# Fitting a minibinder to a DUF4878 protein

A tryptophan sits on one of the target's helices, directly after an arginine, so that a broad aromatic ring and a positive charge lie side by side. Neighboring loops add isoleucine, phenylalanine and methionine to the site. The target is a DUF4878 domain-containing protein from unclassified Nitrospinota, possibly just one domain of it, and the binder is a helical miniprotein of 66 residues.

Target sequence: MKKNLSILLAVLISAFIGCNWSQADLPKEPPEEVVKRFYFLLSQKGKAPAAEARKLISTKFGTIEEDTFMRWTEQYDPDTKIKIMDSSISNKKDAKGNIIARVTVEYSVPSAFGTPFTSKSQTNLILDEKEKRWKIDFMAETKDEESFRKEG

Starting binder: MKEERKKLPKLIARKYRELVKEGKSDKEQKSLLFDYIDELIKEYPDQDPPYLYMLGDKIIEEIKNE

Every structure and outcome here is a prediction, with no measured affinity behind it. Each trial makes replacements in the current lead, the best binder so far, and is compared with it.

## Trial 1: F34Y+Y53K

The binder's F34, on helix 2, rests against target T68 and R71. Y53, on helix 3, lies against the same residues and target W72, and hydrogen-bonds to target Q75.

The pair is predicted to destabilize the complex severely, leaving no reliable binding pose. Lysine removes an aromatic surface and brings positive charge near R71, a plausible cause, although F34Y may contribute.

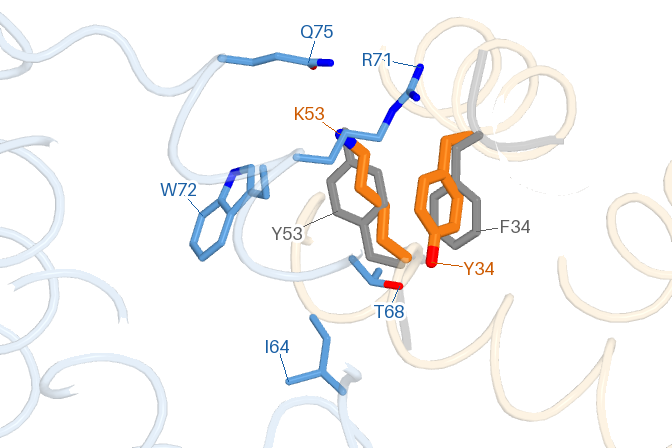
F34Y+Y53K laid onto the earlier pose near target T68, R71, W72 and Q75, with old side chains gray, new ones orange and target residues blue. The close-ups each come from a single predicted structure, whose polar contacts are dashed; only those that persist from model to model count as bonds in the text.

## Trial 2: L55S+E61R

Both positions are on the binder's helix 3. L55 only grazes target M139, and E61 makes no lasting contact.

Predicted affinity rises, and this variant becomes the lead. S55 remains marginal, while R61 hydrogen-bonds to target T63 and forms a salt bridge with target E65. Turning a negative charge positive beside a glutamate probably explains the gain, though neither replacement is tested alone.

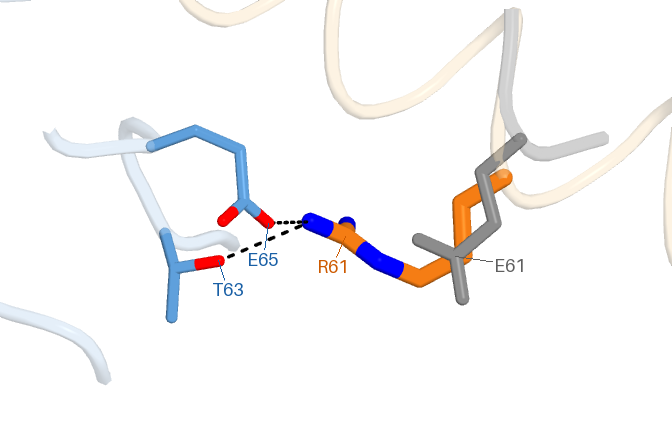
E61R with target T63 and E65.

## Trial 3: K10E+Y51F

K10, on the binder's helix 1, has no stable contact with the target. Y51, on helix 3, leans on target M139.

The combination is predicted to be beneficial and is carried forward. E10 still makes no regular contact, and F51 still meets M139, so the contacts offer no explanation. Shedding a hydroxyl may suit this nonpolar spot.

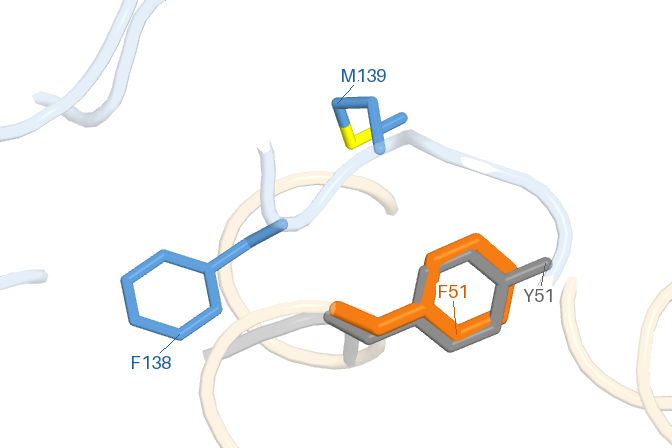
Y51F with target F138 and M139.

## Trial 4: K2E+D38N

The binder's K2, on helix 1, lies against target K143. D38, on helix 2, forms a salt bridge with target R71 and a hydrogen bond with target Q75.

This variant ranks far lower. E2 merely brushes target T142, and N38 hardly reaches Q75. Asparagine resembles aspartate in shape but lacks its charge, so the lost R71 salt bridge is a likely part of the cost.

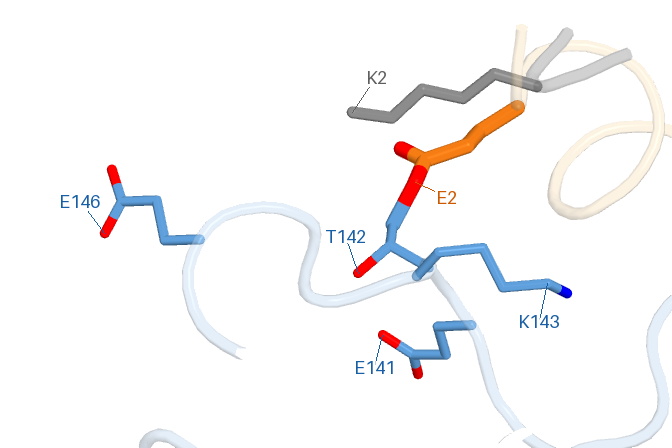
K2E with target E141, T142, K143 and E146.

## Trial 5: F34M

This replacement puts a flexible chain where the binder's F34 ring covers target T68 and R71.

It is predicted to be neutral, and the lead keeps F34. Methionine covers the same residues, suggesting that a long nonpolar side chain can stand in for the ring.

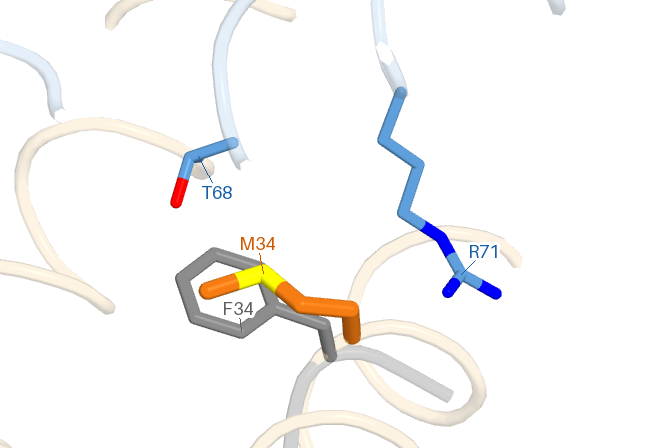
F34M with target T68 and R71.

## Trial 6: F34V+F51A

Two binder rings give way to smaller groups: F34, against target T68 and R71, and F51, against target M139.

Predicted affinity falls sharply, and the binder adopts a different pose. V34 now meets target F117, while A51 has no persistent partner. Together, the short side chains probably offer too little surface to hold the original arrangement.

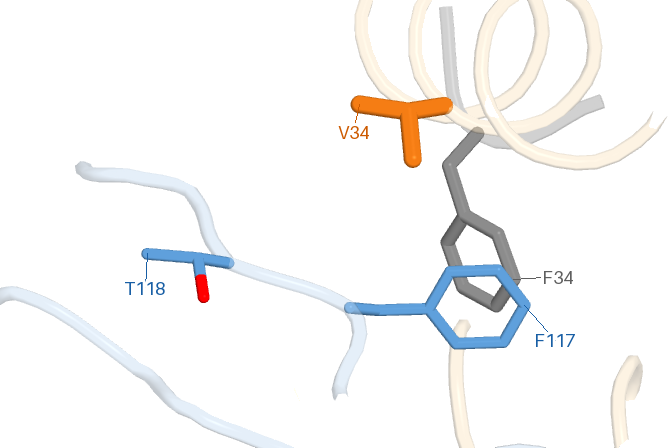
F34V with target F117 and T118, the earlier binder laid onto the variant's pose.

## Trial 7: F51I+M54N

The binder's F51 touches target M139. One helical turn away, M54 nestles among target I57, G62, T63, I64, F138 and M139.

The pair is predicted to be strongly deleterious, with no dependable pose. Asparagine is short and polar, and likely a poor match for this largely hydrophobic hollow. The share due to F51I is unknown.

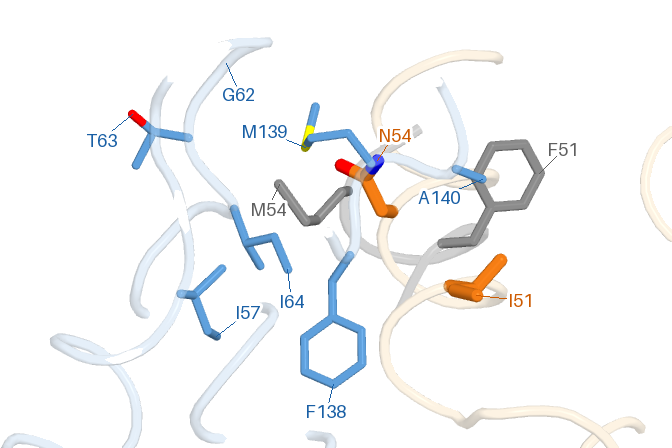
F51I+M54N with target I57, I64, F138 and M139.

## Trial 8: P50F+M54E

P50, near the start of the binder's helix 3, contacts target W72 and F138. M54 occupies the adjacent hollow by target I57, I64 and M139.

The variant ranks much lower and cannot be placed with confidence. Burying a glutamate among nonpolar groups is usually costly and could account for this, so the result says little about phenylalanine at 50.

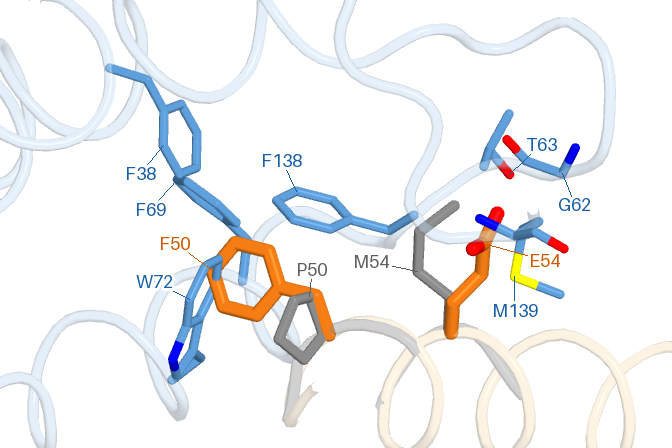
P50F+M54E laid onto the earlier pose near target F38, F69, W72, F138 and M139.

## Trial 9: D48M+R61K

D48, in the loop before the binder's helix 3, has no consistent target contact in the current lead. R61 bonds to target T63 and E65.

These replacements are predicted to destabilize the complex markedly. M48 finds no partner, K61 only skims T63 and E65, and binder R5 loses its hydrogen bond to the target's F138 backbone. Lysine keeps the charge but may lack the reach and bonding geometry of arginine. D48M could also disturb the loop.

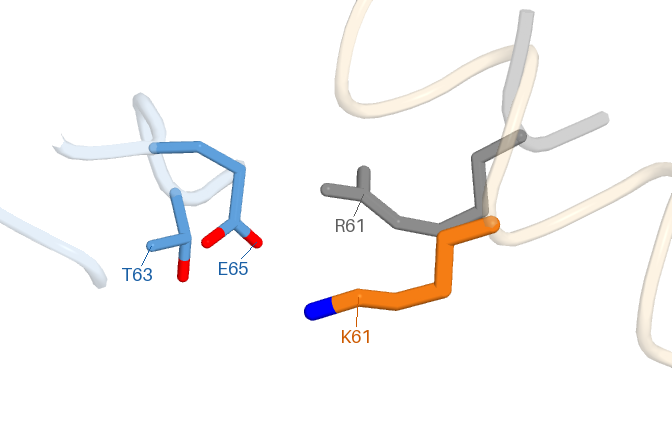
R61K with target T63 and E65.

## Trial 10: D48F+K58L

Neither binder residue is much engaged: loop residue D48 has no firm contact, and K58, on helix 3, just brushes target M139.

Predicted affinity drops steeply, and no credible pose emerges. The old contacts do not explain this. Aspartate just before a helix often stabilizes its first turn, a role that both methionine and phenylalanine at 48 would give up, but neither is tested alone.

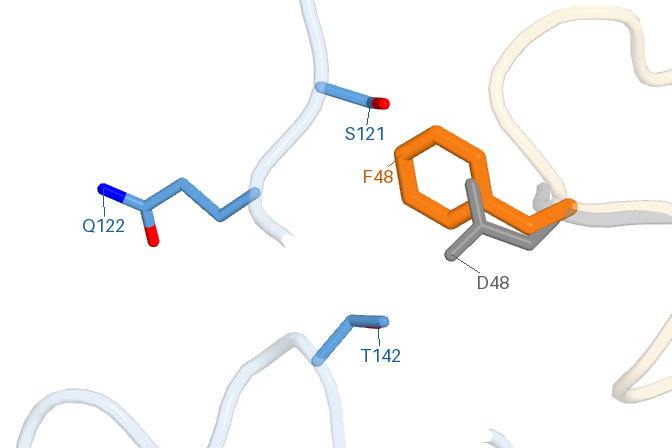
D48F laid onto the earlier pose near target S121, Q122 and T142.

## Trial 11: P50L

The binder's P50 sets its compact ring against target W72 and F138.

Leucine is predicted to stabilize the complex greatly and enters the lead. It keeps those contacts and reaches target F38 and F69, apparently filling an aromatic pocket that proline only partly occupied. Elsewhere, binder D48 settles against F138, while binder F34 gains a backbone hydrogen bond with target R71 and Y53 also bonds to R71. Here the gain belongs to a single replacement.

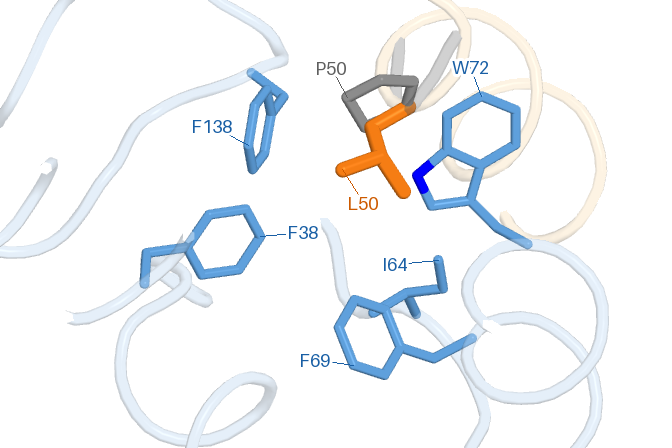
P50L with target F38, F69, W72 and F138.

## Trial 12: K30T+F34Q

On the binder's helix 2, K30 forms a salt bridge with target D67 and a hydrogen bond with target T68. F34 covers T68 and R71 and makes the backbone hydrogen bond with R71.

The variant ranks far below the lead and lacks a trustworthy pose. Threonine cannot form the salt bridge, and glutamine is more polar than the methionine tolerated earlier. Either could be responsible.

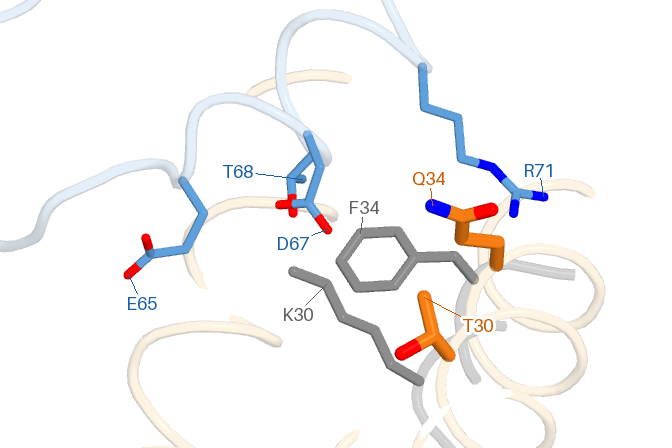
K30T+F34Q laid onto the earlier pose near target D67, T68 and R71.

## Trial 13: K30E+Y53I

Binder K30 pairs with target D67 and T68. Y53 lies across target T68, R71 and W72, hydrogen-bonding to R71 and Q75.

The effect is predicted to be severely deleterious, and the pose becomes uncertain. Glutamate probably repels D67, while isoleucine offers neither tyrosine's flat ring nor its hydroxyl.

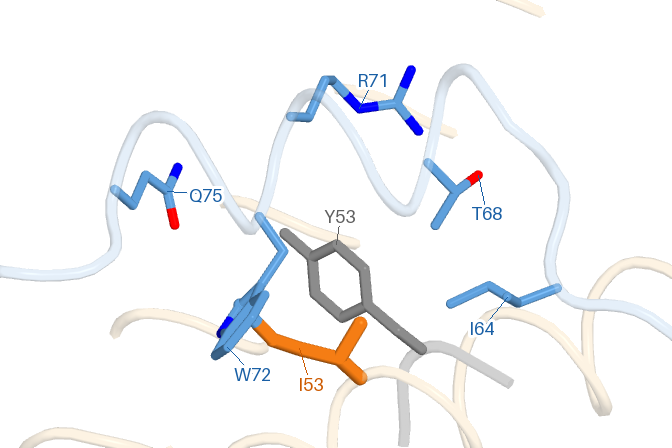
Y53I with target T68, R71, W72 and Q75.

## Trial 14: E10K+S55L

Both replacements restore starting residues. Binder E10 has no lasting target contact, and S55 grazes target M139.

Predicted affinity is essentially unchanged, so the lead keeps E10 and S55. K10 brushes target E151, L55 skims target M139 and F148, and binder R5 loses its bond to the target's F138 backbone. This suggests, without proving it, that E61R and Y51F supplied the earlier paired gains.

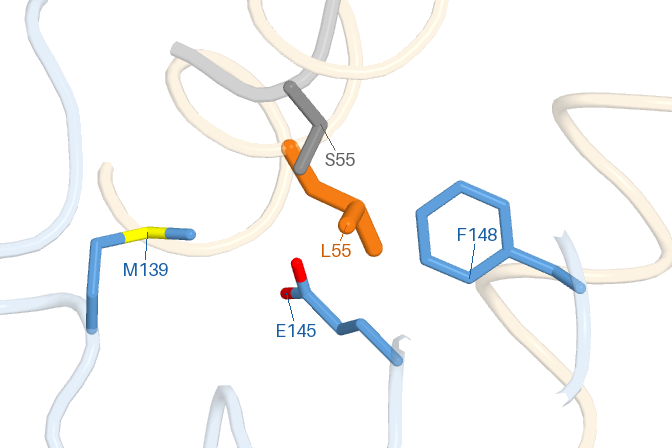
S55L with target M139, E145 and F148.

## Trial 15: R5I+F34M

R5, on the binder's helix 1, hydrogen-bonds to the backbone of target F138 and A140. F34 rests on target T68 and R71, with its backbone bond to R71.

Predicted affinity falls a long way. I5 makes only glancing contact with target E141. M34 still covers T68 and R71, but the hydrogen bonds from positions 34 and 53 to R71 disappear. Since F34M was neutral in an earlier lead, R5I is the likelier cause: an isoleucine side chain cannot donate hydrogen bonds.

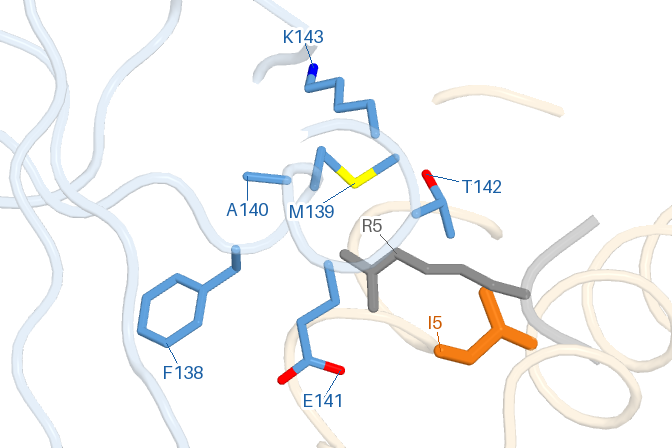
R5I with target F138, A140 and E141.

## Trial 16: F51I+Y53F

Binder F51 contacts target M139. Y53 lies against target T68, R71 and W72 and hydrogen-bonds to R71 and Q75.

The pair is predicted to destabilize the complex heavily, and no convincing pose remains. Phenylalanine keeps the ring at 53 but loses the hydroxyl, which may matter. However, F51I also appears in the poorly ranked trial 7 and could be responsible.

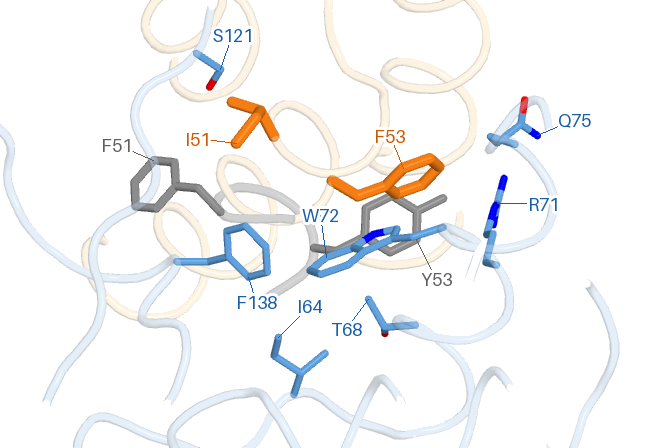
F51I+Y53F with target T68, R71, W72, Q75 and F138.

## What this target wants

The best design comes from trial 11 and carries K10E+P50L+Y51F+L55S+E61R. It ranks far higher than the start, with a confidently predicted interface.

Final binder: MKEERKKLPELIARKYRELVKEGKSDKEQKSLLFDYIDELIKEYPDQDPLFLYMSGDKIIREIKNE

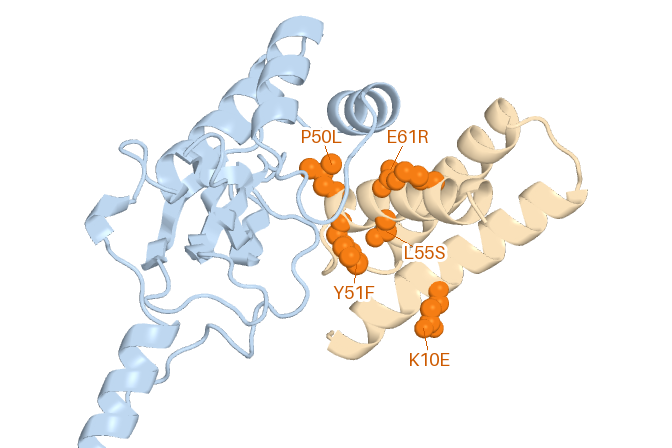
The final complex, target pale blue and binder pale orange, with side chains that differ from the start as orange spheres.

The predictions favor a nonpolar center on the binder's helix 3. Leucine at 50, the best-supported gain, fills the pocket of target F38, F69, W72 and F138. M54 fits the neighboring hollow, F51 covers target M139, and Y53 offers both a ring and a hydroxyl near target R71 and Q75. On helix 2, position 34 accepts phenylalanine or methionine.

Around this center, the models favor matched polar partners: binder K30 for target D67, D35 and D38 for target R71, R5 for the target's F138 and A140 backbone, and R61 near target T63 and E65, though only its T63 bond persists in the final model. Binder P49 and D57 also contact the target but are never varied. Positions 10 and 55 appear tolerant.

The predictions argue against polar residues at 54, small ones at 34 and 51, hydrophobic ones at 48, and giving up the charged partners or Y53. These cautions all come from paired replacements, so each is less certain than the case for leucine at 50.